The target is an (S)-ureidoglycine aminohydrolase cupin domain-containing protein from Roseobacteraceae.

Target sequence: MSFIKFVDQNPEAVEKDLHDDILEGNPKQFSWMMYDGHQQAIRSGVWDSTAGKFTAVMDGIVEFCHILKGSATIKTGDGKSYDVAAGDAFVMSAGLETEWTVDNYIKKHFVIVAVDNLPPQDAD

Starting nanobody binder, numbered sequentially along the chain: EVQLVESGGGLVQAGGSLRLSCVASGILLEMKIMAWYRQPPGNERDWVATILADSTHYADSVKGRFTVSRDNAKNTLYLQMNSLEPEDTATYYCWDNIRKIWGQGTLVTVSS

Predicted complex (target, then binder):
């Protein structure tokens, strides 16, 4: 059992390979993994990106995001667009396919939960 | 079972046009990231275009000449290719980004 305060951590930054996900520009993205539990089924940390357009797909995962700095526009497969900026929090549910546009810079806290092996949601 | 079937390839003169189709079965294309790739003879597959909803993106080599679109009622992805050049000669594939599934490909040959 652990209590993990992100400001007390100093993990090595890992650069994300965006080769197939880049749509425009040359965004550079790093992750700082603060928690990695249940054989990577639950991960949490910090992520950032410089300017560009790129795809992000929730393949078997749910992701909570809290924006710390900067902004982005997120388009979803139904054609809707969402502006997010510092102070905003949101969830991307499993199966969601998105396009991100970052004009300058964005940084976020994230929590990723793998859901492929979880019990199905109860019917409402 | 998910399947992607490309069609519409053929022989065309430089400066000509073709429209490629990709019909999907076992999956609805609506709300999906879909892409076109091409493989020139003796070369690796190259990205051509990507679509999500109405948002479209193109490789620099095809911008202004190619248009990707979809018809959700027909569950079909299209690539309209105009002002074709001999360098556009390739087998063209549609691609499902989540399932990592290719179609069988359709050959486009552009003669000078």
């Amino acid at each position: 059992m652990s209590f993990i305060k992100f400001v007390d951590q100093n993990p090595e930054a890992v650069e994300k390979d965006l080769h197939d996900d880049i749509l425009e520009g040359n965004p550079k993205q790093f992750s700082w993994m603060m928690y990695d539990g249940h054989q990577q089924a639950i991960r949490s940390g910090v992520w950032d990106s410089t300017a560009g357009k790129f795809t992000a797909v929730m393949d078997g995962i749910v992701e909570f995001c809290h924006i710390l700095k900067g902004s982005a526009t997120i388009k979803t497969g139904d054609g809707k667009s969402y502006d997010v900026a510092a102070g905003d929090a949101f969830v991307m549910s499993a199966g969601l396919e998105t396009e991100w546009t970052v004009d300058n810079y964005i940084k976020k806290h994230f929590v990723i939960v793998a859901v492929d092996n979880l019990p199905p949601q109860d019917a409402d | 079972e998910v399947q992607l079937v490309e069609s519409g390839g053929g022989l065309v003169q430089a400066g000509g046009s073709l429209r490629l189709s990709c019909v999907a079965s076992g999956i609805l294309l609506e709300m999906k990231i879909m892409a076109w790739y091409r493989q020139p003879p003796g070369n690796e597959r190259d990205w051509v275009a990507t679509i999500l909803a109405d948002s479209t993106h193109y490789a620099d080599s095809v911008k202004g000449r190619f248009t990707v679109s979809r018809d959700n009622a027909k569950n079909t992805l299209y690539l309209q290719m105009n002002s074709l050049e001999p360098e556009d000669t390739a087998t063209y594939y549609c691609w499902d980004n989540i399932r990592k599934i290719w179609g069988q490909g359709t050959l486009v040959t552009v003669s000078s």

All structures and binding outcomes here are computed predictions, untested by experiment.

Round 1. What does changing the binder's Thr50 to Pro and Asn97 to Phe do to its predicted affinity?

Result: It lowers it sharply, and no reliable pose emerges. In the starting design, Thr50 in CDR2 rests against the target's Leu23, while Asn97 in CDR3 grazes the target's Val57. Proline may distort the backbone, or the phenyl ring may not fit. The starting design remains the current lead.

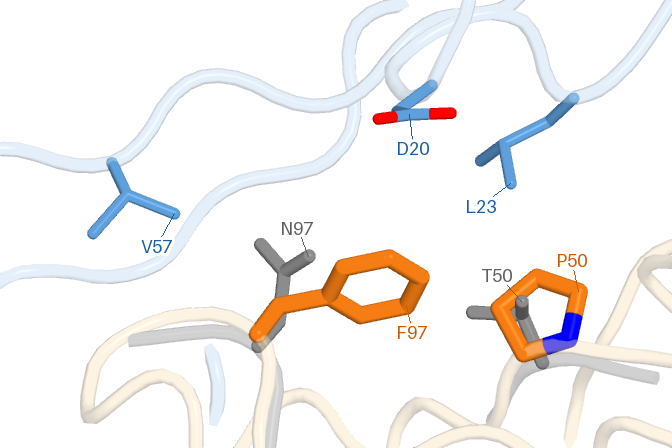
Thr50 to Pro and Asn97 to Phe, overlaid on the earlier pose near target Asp20, Leu23 and Val57, with old side chains gray, new ones orange and target residues blue. Each close-up shows one of several predicted models, with close polar atoms joined by dashes; the text counts only contacts that most of the models share.

Round 2. Are Thr50 to Leu and Leu52 to Trp positive, negative or null for predicted affinity?

Result: Strongly negative, most likely, and the pair is dropped. Leu52 in CDR2 lies against the target's Gly77 and the strand from Glu97 to Glu99. Both replacements add bulk and could crowd the interface, but the variant's placement is too uncertain to tell.

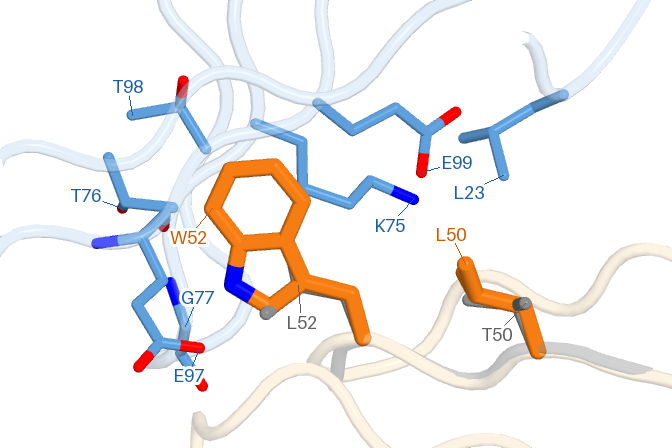
Thr50 to Leu and Leu52 to Trp, overlaid on the earlier pose near target Leu23, Gly77 and Glu97 to Glu99.

Round 3. Can Ser55 to Trp and Ile98 to Leu be regarded as beneficial for engaging the target?

Result: Yes, the pair is predicted to be beneficial, and the variant becomes the current lead. In CDR2, Trp55 gives up serine's hydrogen bond to the target's Glu99 but spreads from the target's Lys75 onto Gly79 and Lys80. In CDR3, Leu98 stays against the target's Val57 and trades contact with Glu97 for Asp59. Either the broader ring or leucine's different branching could account for the gain.

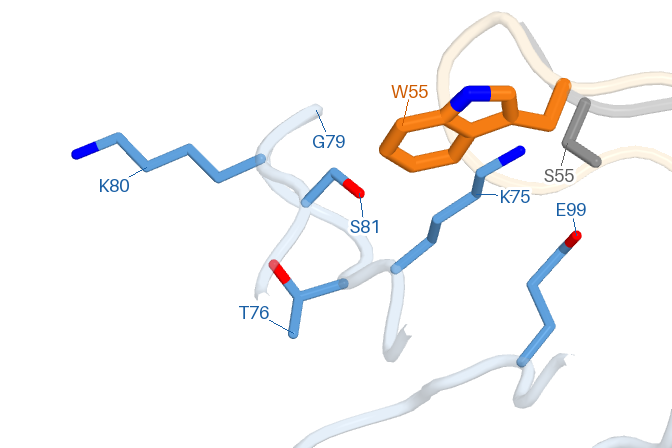
Ser55 to Trp, beside target Lys75, Gly79, Lys80 and Glu99.

Round 4. What do Ile33 to Asn and Leu52 to Phe do to predicted affinity?

Result: They reduce it greatly, leaving no dependable model of the complex. In the current lead, Ile33 in CDR1 sits against the target's Thr55 and Glu97 and forms a backbone hydrogen bond with the latter. Asparagine puts a polar group into this packing, while phenylalanine may be too broad for the space Leu52 fills. Neither is kept.

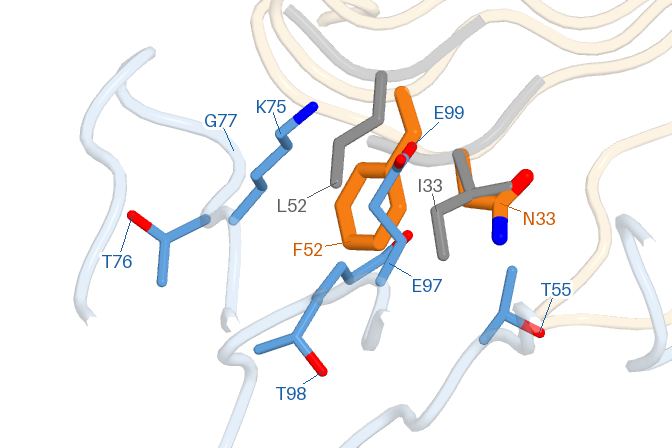
Ile33 to Asn and Leu52 to Phe, overlaid on the earlier pose near target Thr55, Gly77 and Glu97.

Round 5. How do Ile33 to Val and Leu52 to Asn rate for predicted affinity?

Result: Very negative, most likely, so the current lead stands. The binder again finds no convincing position. Valine is a carbon shorter than isoleucine, and asparagine is about leucine's size but polar. Both could weaken the nonpolar packing around the target's Glu97 strand.

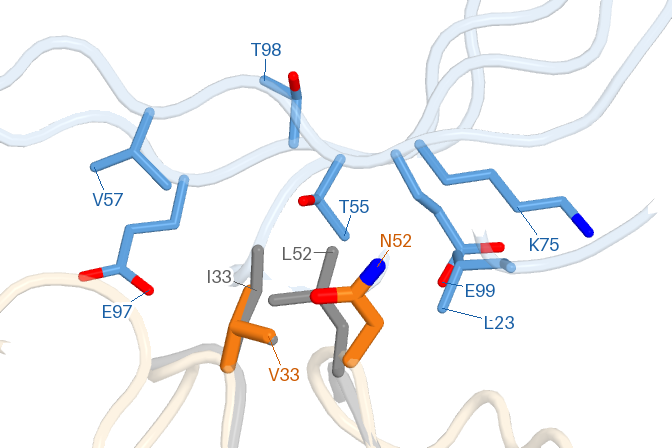
Ile33 to Val and Leu52 to Asn, overlaid on the earlier pose near target Thr55, Glu97 and Glu99.

Round 6. Do Leu52 to Ile and Asn97 to Asp benefit engagement of the target?

Result: No, they are predicted to be highly detrimental, with no trustworthy pose, and are discarded. Isoleucine branches closer to the backbone than leucine, which may spoil the fit. The binder's Asn97 lightly brushes the target's Asp20 and Asp21, so aspartate there would plausibly be repelled.

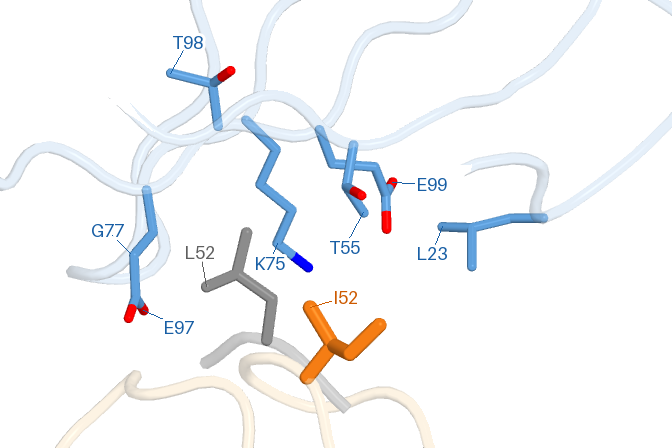
Leu52 to Ile, near target Gly77, Glu97, Thr98 and Glu99.

Round 7. What effect do Met31 to Gly and Asn97 to Lys have on predicted affinity?

Result: They raise it greatly, and both enter the current lead. Where asparagine only skimmed the surface, Lys97 lies along the target's Thr55 and Val57, forms a salt bridge with Asp21, and hydrogen bonds to Thr55 and the Asp20 backbone. A long side chain with a positive tip suits this acidic loop. The binder's Trp47 and Trp95 also reach the target's Leu23 and Asp20, respectively.

In CDR1, Gly31 sheds most of methionine's contact with the target's Gly77 and Asp78. Lysine therefore looks the likelier source of the gain, though it is not tested alone.

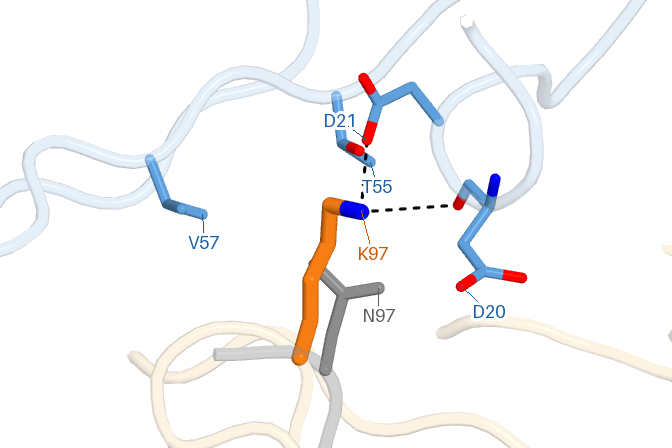
Asn97 to Lys, beside target Asp20, Asp21, Thr55 and Val57.

Round 8. Are Trp55 to Ser and Arg99 to Asn positive, negative or null for predicted affinity?

Result: Positive, most likely, and both carry forward. Ser55 leaves the target's Gly79 and Lys80 but recovers the hydrogen bond to Glu99. Binder position 99, in CDR3, has no lasting target contact with either residue. Elsewhere, the binder's Lys32 gains a salt bridge to the target's Glu97, and its His57 a hydrogen bond to the target's Glu24. The tryptophan from round 3 appears dispensable in this setting.

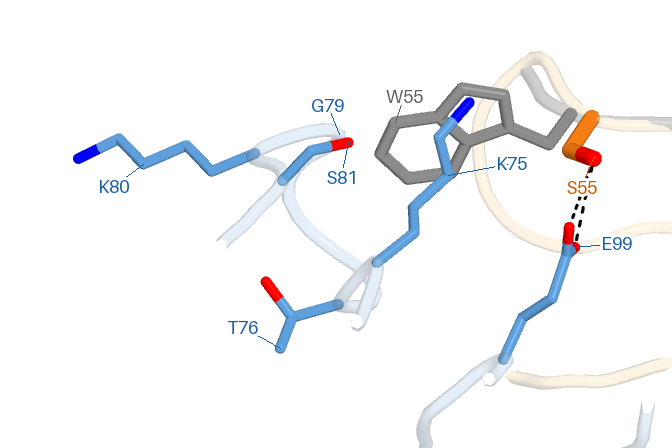
Trp55 to Ser, beside target Lys75, Gly79, Lys80 and Glu99.

Round 9. Can Gly31 to Arg and Leu98 to Lys be regarded as beneficial for binding?

Result: No, they are predicted to be inconsequential, and the current lead stays. Arg31 adds a salt bridge to the target's Asp78. Lys98 keeps leucine's contacts with the target's Val57, Asp59 and Glu97 but loses Gly95. The effects may cancel, or both may be small. A new salt bridge does not guarantee a better interface.

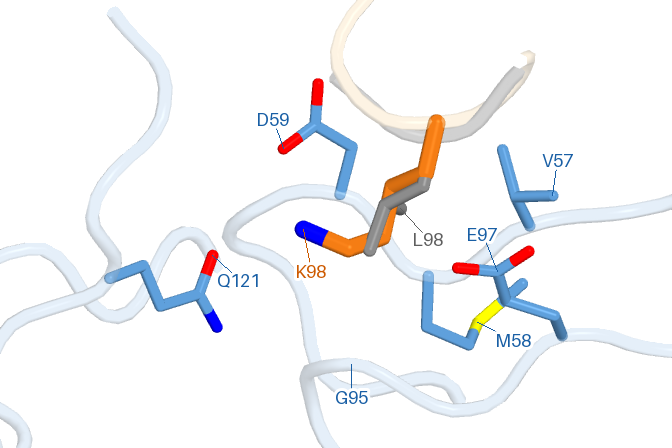
Leu98 to Lys, beside target Val57, Asp59, Gly95 and Glu97.

Round 10. What do Ile33 to Pro and Asp54 to Gly do to predicted affinity?

Result: They lower it steeply and are set aside, as the complex cannot be modelled with confidence. Proline restricts the backbone and has no amide hydrogen, so it may disrupt Ile33's backbone bond to the target's Glu97. Asp54 has only faint contact with the target's Lys75, but glycine could loosen CDR2.

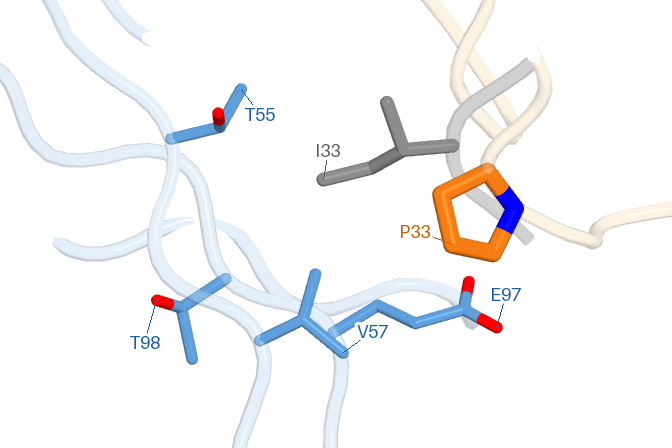
Ile33 to Pro, near target Thr55, Val57, Glu97 and Thr98.

Round 11. How do Gly31 to Thr and Thr50 to Lys rate for predicted affinity?

Result: Negative, most likely, and neither is kept. Thr31 settles against the target's Gly77. Lys50 retains contact with the target's Leu23 and hydrogen bonds to the Asp20 backbone, but the binder's Lys97 loses its own bond to that backbone. The binder's Trp95 also parts from Asp20, and its His57 no longer bonds to the target's Glu24. The new lysine seems to displace existing interactions.

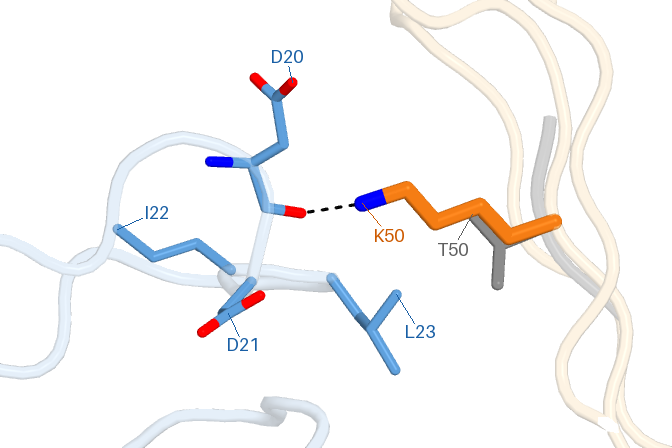
Thr50 to Lys, beside target Asp20, Asp21, Ile22 and Leu23.

Round 12. Are Gly31 to Tyr and Ile33 to Gly beneficial for engaging the target?

Result: No, the predicted harm is large, and the current lead is unchanged. Tyr31 gains contact with the target's Gly77 and Asp78. Gly33 keeps the backbone hydrogen bond to the target's Glu97 but loses isoleucine's packing against Thr55 and Glu97, and neighboring Lys32 loses its packing too. This suggests that position 33 needs its side chain as well as its backbone.

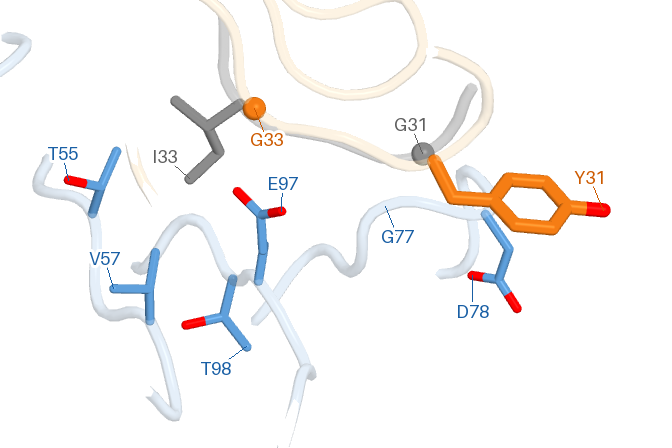
Gly31 to Tyr and Ile33 to Gly, near target Thr55, Gly77, Asp78 and Glu97.

Round 13. What happens to predicted affinity with Gly31 to Met and Lys97 to Asn?

Result: It falls sharply, so this reversal of round 7 is rejected. Met31 regains the target's Gly77 and Asp78, but Asn97 cannot replace lysine's salt bridge to the target's Asp21 or its hydrogen bonds to Asp20 and Thr55. Since bulky Arg31 is tolerated in round 9, losing the lysine is the more plausible cause.

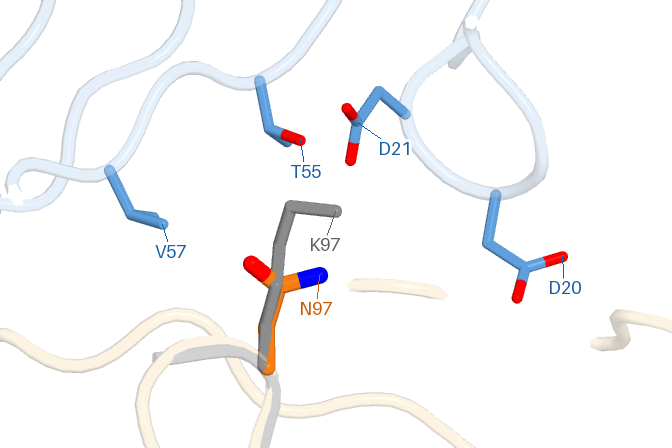
Lys97 to Asn, beside target Asp20, Asp21, Thr55 and Val57.

Round 14. Are Gly31 to Ser and Thr50 to Arg positive, negative or null for predicted affinity?

Result: Strongly negative, most likely, and both are dropped. Ser31 contacts the target's Gly77. Like lysine before it, Arg50 stays on the target's Leu23 and reaches the Asp20 backbone, but the binder's His57 loses its hydrogen bonds to the target's Glu24 and Glu99. A long side chain at position 50 probably unsettles its neighbors.

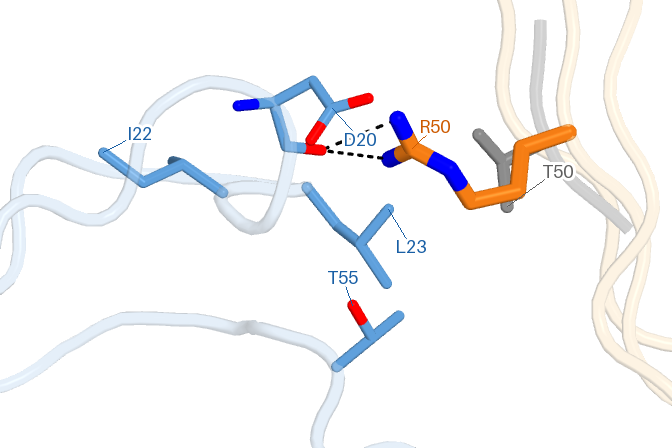
Thr50 to Arg, beside target Asp20, Ile22, Leu23 and Thr55.

Round 15. Can Leu52 to Tyr and Ala53 to Leu be regarded as beneficial for binding?

Result: No, they are predicted to be very detrimental, and the current lead holds. Tyr52 adds hydrogen bonds to the target's backbone at Gly77 and Glu97, and Leu53 presses on the target's Lys75 and Gly77, where alanine makes only light contact. Yet the binder's His57 again loses its bonds to the target's Glu24 and Glu99. The extra bulk appears to shift CDR2 at a cost that outweighs the new contacts.

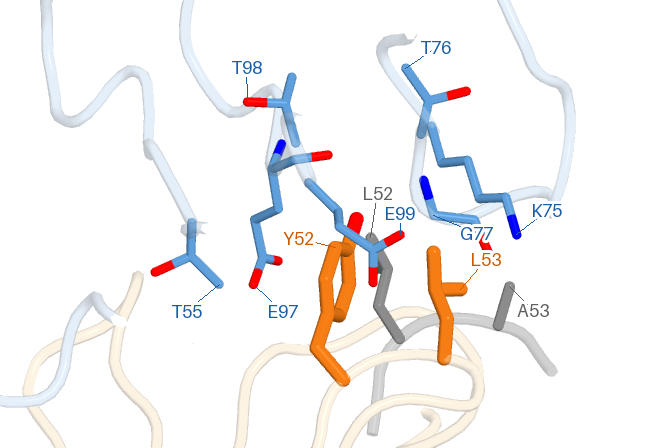
Leu52 to Tyr and Ala53 to Leu, near target Lys75, Gly77, Glu97 and Glu99.

Round 16. What do Leu29 to Ile and Glu30 to Ile do to predicted affinity?

Result: Nothing meaningful; it holds steady, and the changes are not adopted. Neither CDR1 position touches the target consistently before or after, which probably explains why even removing a charge matters so little.

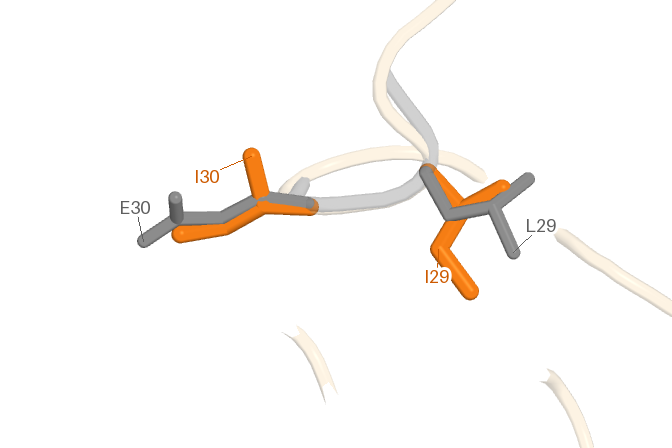
Leu29 to Ile and Glu30 to Ile, with no target residue near enough to draw.

Round 17. How do Gly31 to Ser and Lys97 to Val rate for predicted affinity?

Result: Heavily negative, most likely, and neither is kept. Ser31 hydrogen bonds to the backbone of the target's Gly77. Val97 still meets the target's Val57 but loses lysine's bonds to Asp20, Asp21 and Thr55, and the binder's Tyr37 and Trp95 lose their hold on Asp20. Nonpolar contact at position 97 seems a poor substitute for reach and charge.

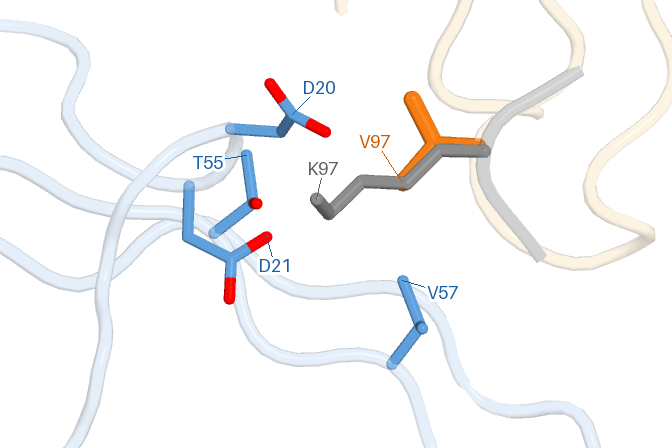
Lys97 to Val, beside target Asp20, Asp21, Thr55 and Val57.

The best design overall comes from round 8. It carries Met31 to Gly, Asn97 to Lys, Ile98 to Leu and Arg99 to Asn, with Ser55 restored. Its interface is confidently modelled, and it is predicted to bind far better than the starting design.

Final sequence: EVQLVESGGGLVQAGGSLRLSCVASGILLEGKIMAWYRQPPGNERDWVATILADSTHYADSVKGRFTVSRDNAKNTLYLQMNSLEPEDTATYYCWDKLNKIWGQGTLVTVSS

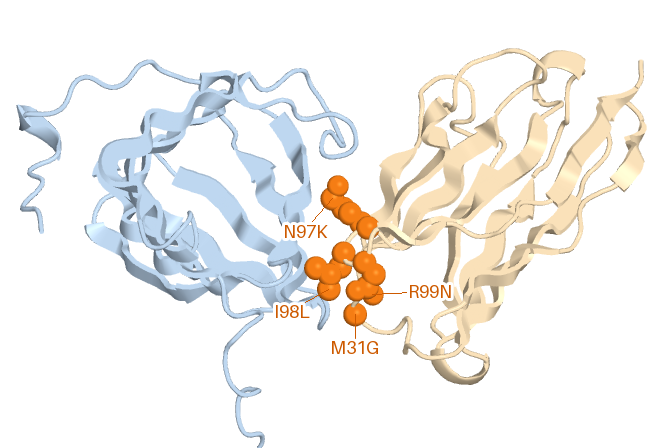
The whole final complex, with the target pale blue, the binder pale orange and side chains that differ from the start as orange spheres.

The predictions favor a binder that combines close packing on the target's strands with positive and polar groups facing its acidic residues. Because every round pairs changes, preferences at single positions remain inferences.

The strongest case is for lysine at binder position 97, reaching across the target's Thr55 and Val57 to Asp20 and Asp21, with the binder's Tyr37 and Trp95 also meeting Asp20. Medium-sized nonpolar side chains carry the packing: Ile33 against the target's Thr55 and Glu97, Leu52 against its Gly77 and Glu99 region, and Leu98 against its Val57. Compact Thr50 suits the target's Leu23. Around these, the binder's Ser55 and His57 hydrogen bond to the target's Glu99, His57 also bonds to Glu24, and the binder's Lys32 and Lys100 form salt bridges with the target's Glu97 and Asp59, respectively.

The predictions argue against replacing Ile33 or Leu52, even with close relatives, against proline or larger residues at position 50, and against short, neutral or acidic residues at position 97. Positions 29 and 30 appear permissive, and extra contact at position 31 brings no evident gain. Above all, the models disfavor new contacts that come at the expense of the hydrogen bonds made by the binder's His57 and Lys97.